# Recognizing a mixed surface on a GNAT acetyltransferase

A binder for this site has to cover leucine, isoleucine and alanine side chains while accommodating the charged residues and exposed loop backbone scattered around them. Nonpolar groups ask for a close fit, whereas polar groups need partners to replace any water they lose. The target is a GNAT family N-acetyltransferase from Micrococcales, possibly a single domain of it, and the binder is an 83-residue minibinder.

Target sequence: MRTLVLPDAIHHSSWLECAAEFDGAHRDGAGGEDWSLADLKDPAAFRAFVAELLAAALPETVQKPGYVPCTYLWITDGQAVVGSLAIRHELNDFLFNEGGHIGYSVRPSARRRGHAARALKEAVPIARALKISPLLLTCDEDNPGSRATIEKNGGVLEDVRNGKRRYWIPTE

Starting binder: MDDDDRRRRRRRRRRRRLRRLDRELEKDLNELFQDYLNLLMNDDPTEAEWKKLEEVKPELREKYREYRAIRDALNAEEEEEER

Predicted starting complex, target first:
Amino acid sequence: MRTLVLPDAIHHSSWLECAAEFDGAHRDGAGGEDWSLADLKDPAAFRAFVAELLAAALPETVQKPGYVPCTYLWITDGQAVVGSLAIRHELNDFLFNEGGHIGYSVRPSARRRGHAARALKEAVPIARALKISPLLLTCDEDNPGSRATIEKNGGVLEDVRNGKRRYWIPTE
Amino acid sequence: MDDDDRRRRRRRRRRRRLRRLDRELEKDLNELFQDYLNLLMNDDPTEAEWKKLEEVKPELREKYREYRAIRDALNAEEEEEER
Repeated sequence: MRTLVLPDAIHHSSWLECAAEFDGAHRDGAGGEDWSLADLKDPAAFRAFVAELLAAALPETVQKPGYVPCTYLWITDGQAVVGSLAIRHELNDFLFNEGGHIGYSVRPSARRRGHAARALKEAVPIARALKISPLLLTCDEDNPGSRATIEKNGGVLEDVRNGKRRYWIPTE
Repeated sequence: MDDDDRRRRRRRRRRRRLRRLDRELEKDLNELFQDYLNLLMNDDPTEAEWKKLEEVKPELREKYREYRAIRDALNAEEEEEER
């Protein structure tokens, strides 16, 4: 059963509950930095946000300096949205040194249930189809959950930069 | 029926049409992106599947452009209503 889904407005209420649980903390992989949660309560605004996330995969839509084409996905547990995962199609300087190809986050109440590890496992073949080889993942040195997730998925440590452990997963 | 009533009725009809098109394009866009994701999630794609993946991108771009045009028109209707 697949954990990763494309953004879809059918999940509006569940997505809002997930995002609110972070209580303002950074939601790596969620996108939508220009949208407030208050604005996204409006169904028309939410549909526009979903369309924006989907379109981010197209290079022609990338208009901001420092942004790269990106495939945004939501992590689900049944009908519930429990997190986000983004696959950046290429690495700029920041992503190469700190952000990696994949950013992800899981809502606090759903952590330590294997959701992130399953989502990452599902993302590897998607990255292969996007011609990403090898796949760069990073985590903070003091984040044992993310470290375990990456290593469980076959990450091989290259180095540490700016407090980030940098791992490569072969995708071929 | 005076001119103001006729104008209000025309605006309501236009808004209803725009909202219908918005929902139809959103549905088409979601379906097209689901096709795209299914192609991306294939572990061992054939050469034909790789070609199809590249062909779907311009279709996605055109559909998104149409959707944005409808969104812009709805925003313009809201601005007129607030005056």

All structures and binding effects described here are model predictions, and experiments might show something different.

The binder presents two helices. From helix 1, Phe33 rests on the target's Leu54 and Ala55, Gln34 and Leu37 meet its Leu6, and Leu40 and Met41 reach its Ile126. From helix 2, Leu60, Tyr64 and Tyr67 lie against the target's Leu58, Ala55 and Ala51, respectively. Binder Glu26 and Arg61 form salt bridges with target Arg47 and Glu60. Each candidate is made from the current lead, initially this design, and compared with it.

## Leu6 and the helix face from Ala51 to Ala55

The first candidate carries Gln34Met, which is predicted to impair binding. Gln34 of helix 1 packs against the target's Leu6, and methionine might seem a natural partner for a leucine. Yet the variant has no reliable placement on the target. The amide may be useful in a partly wet position, though no hydrogen bond to the target supports that idea.

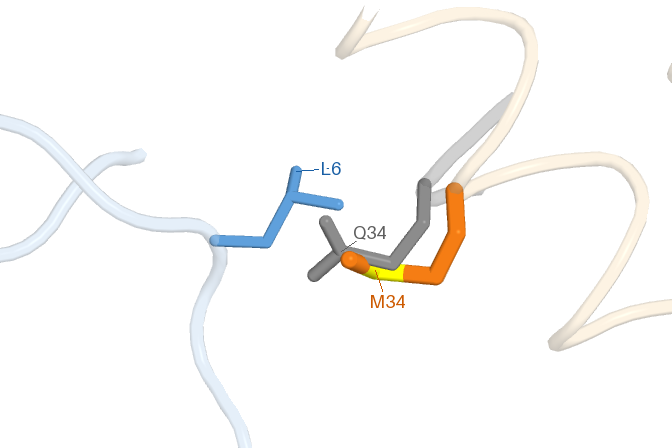
Gln34Met beside target Leu6, with the old side chain gray, the new one orange and target residues blue. In every panel, a dashed line is a polar contact in that particular model; the text goes by what most predictions agree on, which may be fewer bonds.

The double swap Phe33Ala/Tyr64Val is also predicted to impair binding. It removes an aromatic ring from each helix, one covering the target's Leu54 and Ala55 and the other touching Ala55, and leaves the binding mode uncertain. Lost nonpolar coverage is a plausible cause, but this candidate cannot show which swap matters.

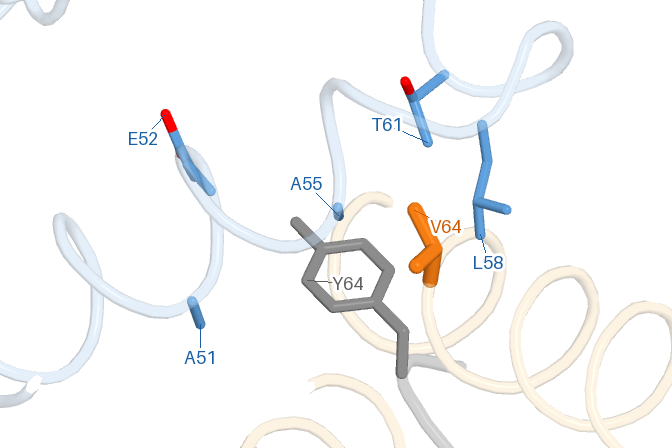
The Tyr64Val swap, with target Ala51, Glu52, Ala55, Leu58 and Thr61.

With Phe33Gln/Gln34His, predicted binding is weaker than in the current lead. A polar amide replaces the ring over target Leu54 and Ala55, an imidazole replaces the amide by Leu6, and no convincing complex emerges. Glutamine would be a poor cover for a greasy patch, although the histidine could equally be responsible.

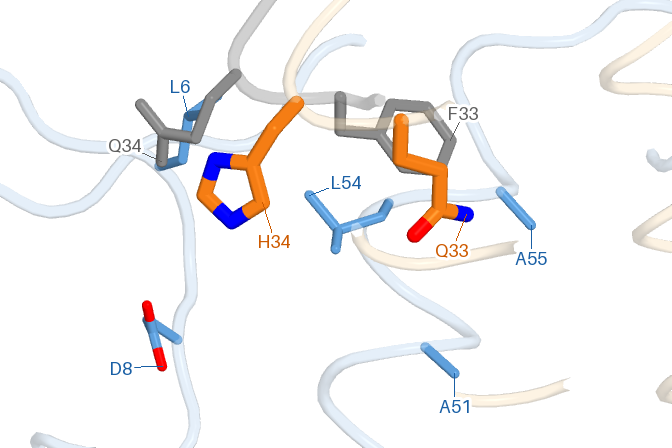
Phe33Gln/Gln34His near target Leu6, Asp8, Leu54 and Ala55.

Tyr67Val, in helix 2, impairs binding in the prediction. The tyrosine packs on the target's Ala51, while the valine variant cannot be positioned with confidence. Alanine projects very little from its helix, so a short, branched partner may fail to reach it.

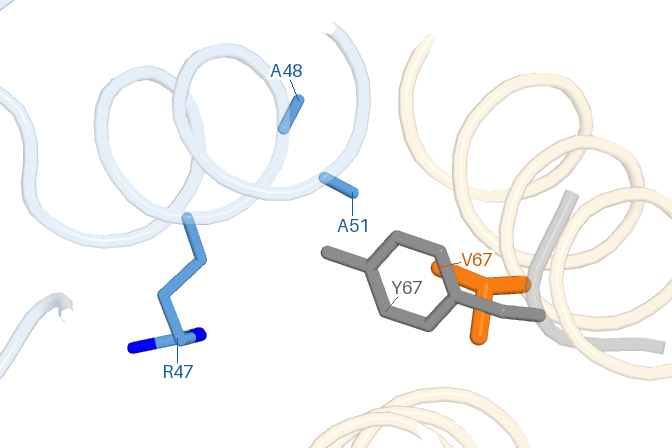
Tyr67Val opposite target Arg47, Ala48 and Ala51.

Back in helix 1, Gln34Leu is predicted to impair binding. The glutamine's contact with target Leu6 gives way to an unsettled arrangement. Taken with the methionine result, this suggests that greater hydrophobicity at position 34 is no advantage in itself. The starting design remains the current lead.

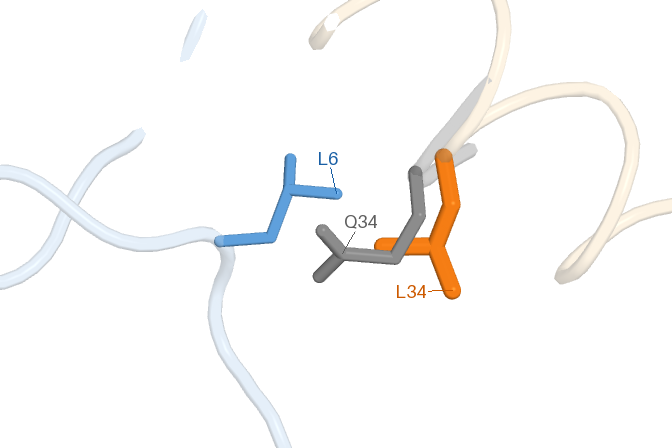
Gln34Leu next to target Leu6.

## The loops bordering the site

Asn30Gln is predicted to improve binding greatly. In helix 1, the asparagine only grazes the target's Asp8 and Leu54. Glutamine, one methylene longer, hydrogen bonds to the backbone of target Pro7 and packs against Asp8. Proline has no backbone NH, so the partner is presumably its carbonyl oxygen. The extra reach appears to turn an idle amide into an anchor, outweighing the loss of the salt bridge between binder Glu26 and target Arg47. This candidate becomes the current lead.

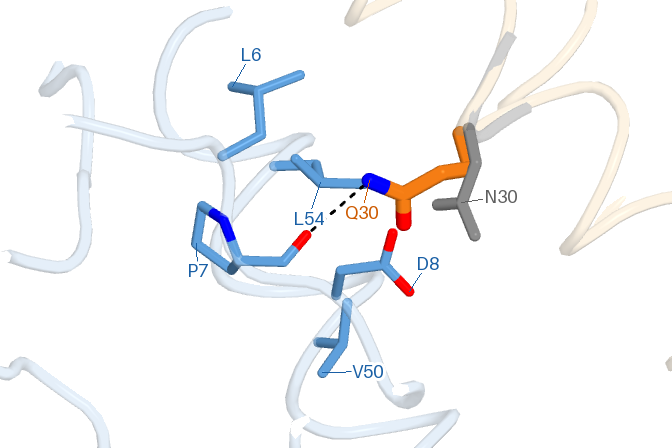
Asn30Gln among target Leu6, Pro7, Asp8 and Leu54.

The conservative swap Arg61Lys leaves predicted binding essentially unchanged. In the current lead, this helix 2 arginine packs on the target's Leu58 and Glu60 and forms a salt bridge with the latter. Lysine keeps only the packing on Glu60, which suggests that this ion pair contributes little, as is common for pairs exposed to water. Arg61 stays.

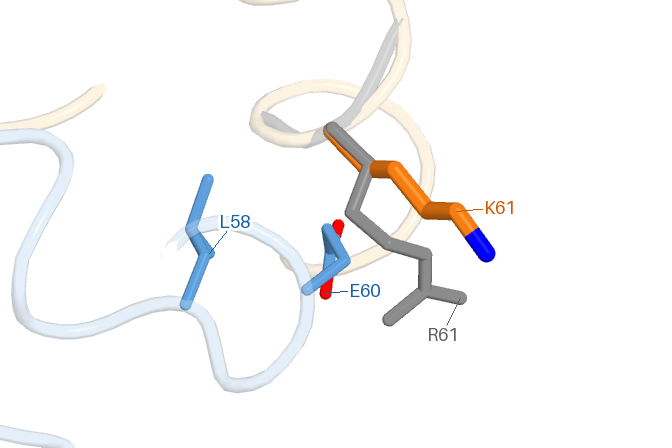
Arg61Lys with target Leu58 and Glu60.

Tyr36Arg, in helix 1, brings a predicted improvement in binding. The tyrosine just brushes the target's Leu130, and the arginine makes similarly faint contact with Ala57, Thr71 and Leu130. Elsewhere, binder Glu26 regains its salt bridge with target Arg47. A flexible, well-hydrated side chain may suit this margin, but the local contacts do not explain the gain. The current lead now carries both Gln30 and Arg36.

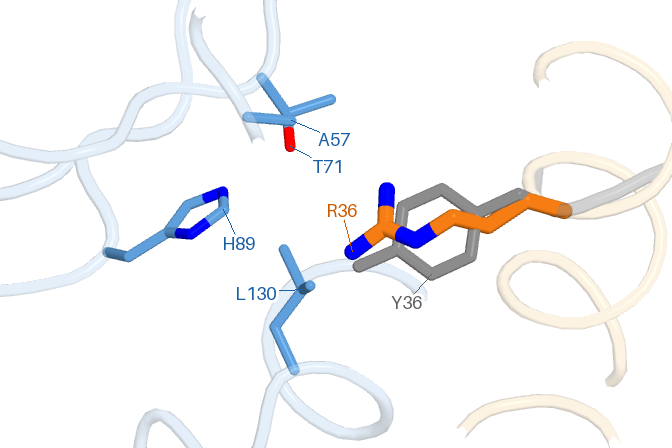
Tyr36Arg near target Ala57, Thr71, His89 and Leu130.

## From Leu73 and Asp8 to Leu58 and Ile126

For Leu37Pro, the prediction is a severe impairment of binding. Leu37 spans the target's Leu6 and Leu73, and with proline there is no dependable complex. Proline lacks both the reach of leucine and the backbone NH that a helix needs, so the swap probably damages helix 1 as well as the packing.

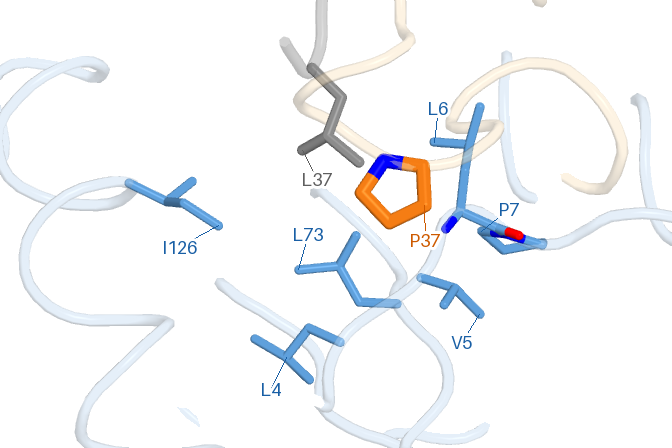
Leu37Pro laid onto the earlier design's pose, with target Leu4, Leu6, Leu73 and Ile126.

Gln30Arg is predicted to impair binding. The arginine forms a salt bridge with the target's Asp8 and packs on Asp8 and Leu54, but the hydrogen bond to the Pro7 backbone disappears. Target Arg47 trades binder Glu26 for Asp22 as its salt-bridge partner and touches binder Arg23, while binder Leu29 meets target Ala51. These additions evidently do not compensate. Of the three residues seen at position 30, only glutamine makes the backbone bond, so its geometry seems to count for more than charge complementarity.

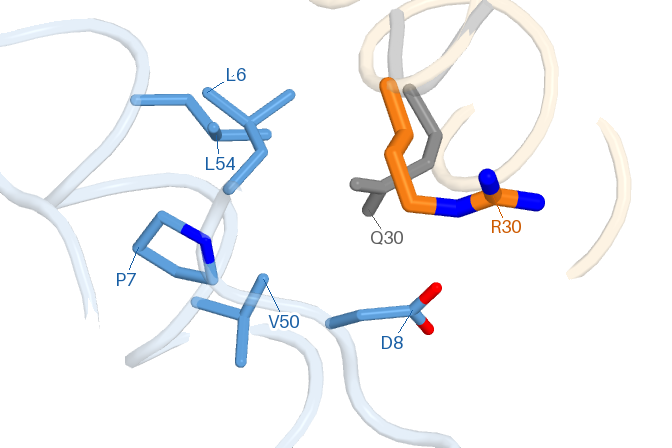
Gln30Arg with target Pro7, Asp8 and Leu54.

A large predicted loss of binding follows from Leu60Phe. The leucine of helix 2 lies against the target's Leu58, whereas the phenylalanine variant finds no well-defined position. A broad, rigid ring may not fit the space that leucine fills.

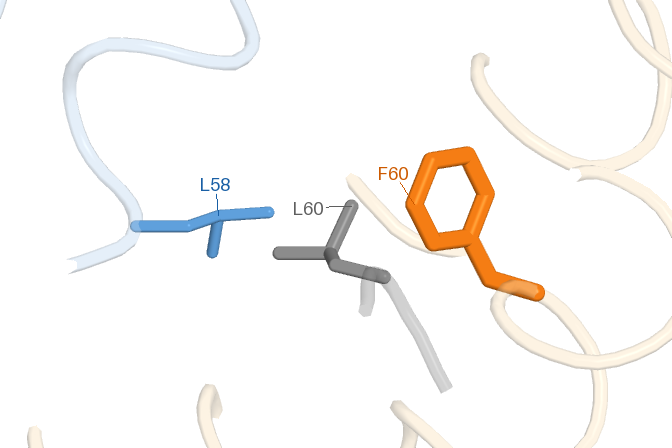
Leu60Phe laid onto the earlier design's pose beside target Leu58.

The same substitution in helix 1, Leu40Phe, is predicted to impair binding sharply. Leu40 sits on the target's Ala129 and Leu130, and the model cannot say reliably how the variant docks. Crowding is again a reasonable inference, since both side chains are nonpolar and differ mainly in size and shape.

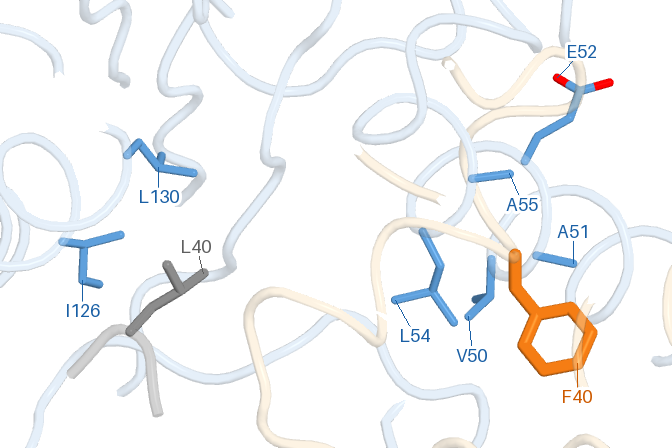
Leu40Phe laid onto the earlier design's pose, with target Leu54, Ile126 and Leu130.

Met41Trp strongly impairs binding in the model. Methionine packs on the target's Arg2 and Ile126. Tryptophan keeps both contacts, adds Leu4, and hydrogen bonds to Arg2 through its own backbone and to the backbone of target Glu122.

The whole binder shifts, however. Its Leu37 leaves target Leu73, its Leu40 leaves Leu130, and its Glu26 stops packing on Arg47. Glu26 gains a hydrogen bond to the target's Ala9 backbone but comes close to the like-charged Asp8, and binder Asp22 touches target Ala48. The indole seems to win its local contacts at the expense of the wider fit. The current lead is unchanged.

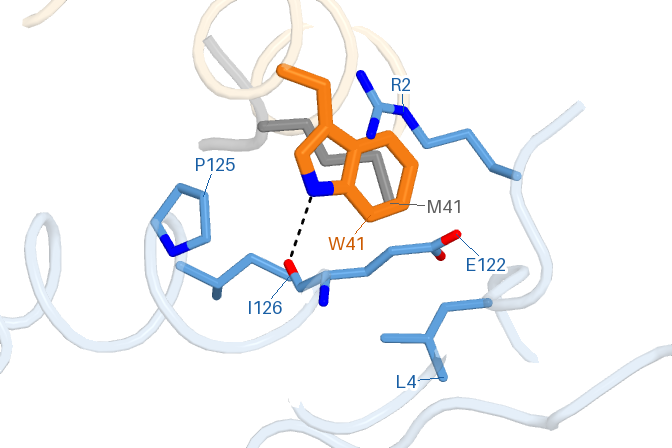
Met41Trp among target Arg2, Leu4, Glu122 and Ile126.

## The flank from Arg47 to Thr61

Asp22Ile/Tyr64Val is predicted to improve binding. In helix 1, Asp22 has only a glancing contact with the target's Arg47, and isoleucine has no persistent contact at all. In helix 2, valine preserves the tyrosine's packing on target Ala55 and Thr61. The new contacts arise nearby: binder Arg68 forms a salt bridge with target Glu52 and packs on Thr61, and binder Arg23 packs on Arg47.

The smaller valine may make room for Arg68, but neither swap is tested alone. The result also hints that Phe33Ala was the costly half of the earlier pairing with Tyr64Val, although the background has since changed. Both swaps pass into the current lead.

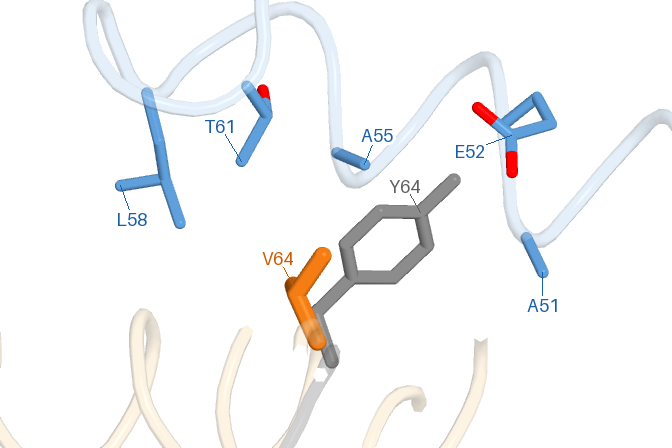
The Tyr64Val swap, with target Glu52, Ala55, Leu58 and Thr61.

Lys57Gln makes no appreciable difference to predicted binding. This helix 2 lysine has no lasting contact with the target, and glutamine merely skims its Leu58. The position seems peripheral, and Lys57 is retained.

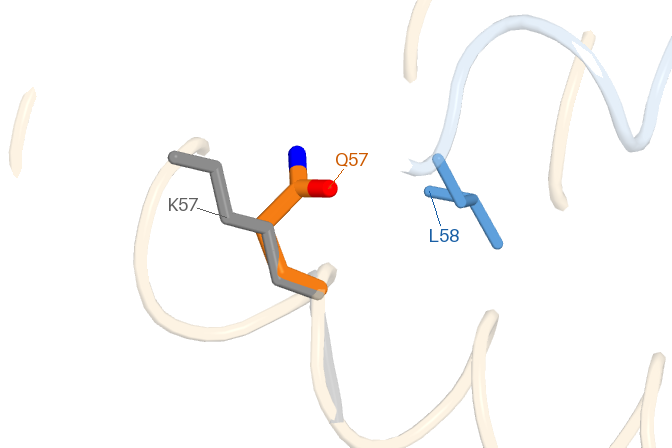
Lys57Gln near target Leu58.

## The interface as a whole

The best design combines Asp22Ile/Asn30Gln/Tyr36Arg/Tyr64Val. Its interface is modelled with confidence, and it is predicted to bind far better than the starting design.

Final binder: MDDDDRRRRRRRRRRRRLRRLIRELEKDLQELFQDRLNLLMNDDPTEAEWKKLEEVKPELREKVREYRAIRDALNAEEEEEER

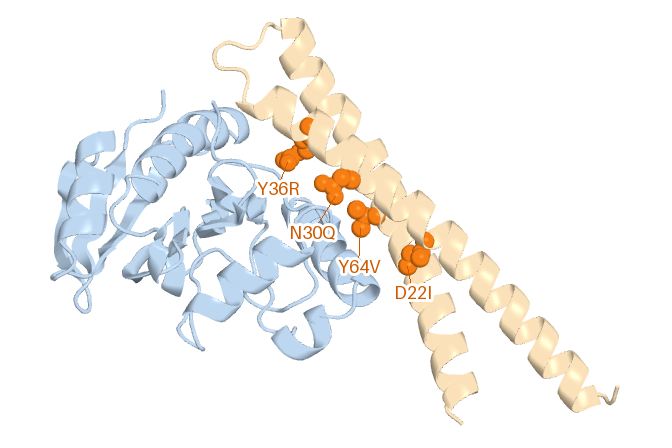
The final complex, with the target pale blue, the binder pale orange and side chains that differ from the start as orange spheres.

The predictions favor a glutamine at binder position 30, long enough to hydrogen bond to the target's Pro7 backbone, amid closely fitted nonpolar contacts. These come from leucines at 37, 40 and 60, which meet target Leu6 and Leu73, Ile126 to Leu130, and Leu58, and from a flexible methionine at 41 against Arg2 and Ile126. Tyrosine is preferred to valine at 67, over target Ala51. Phe33, now on target Leu54 and Leu58, is worth keeping, though it is never changed alone.

At the margins, the predictions favor glutamine at 34, arginine at 36, and valine at 64 together with isoleucine at 22. Binder Glu26 pairs with target Arg47, and binder Arg68 and Arg71 with Glu52, but the individual worth of these bridges is untested. Positions 57 and 61 tolerate the polar alternatives tried. The changes to avoid are proline at 37, aromatic bulk at 40, 41 or 60, methionine or leucine at 34, and trading the backbone hydrogen bond at 30 for a salt bridge.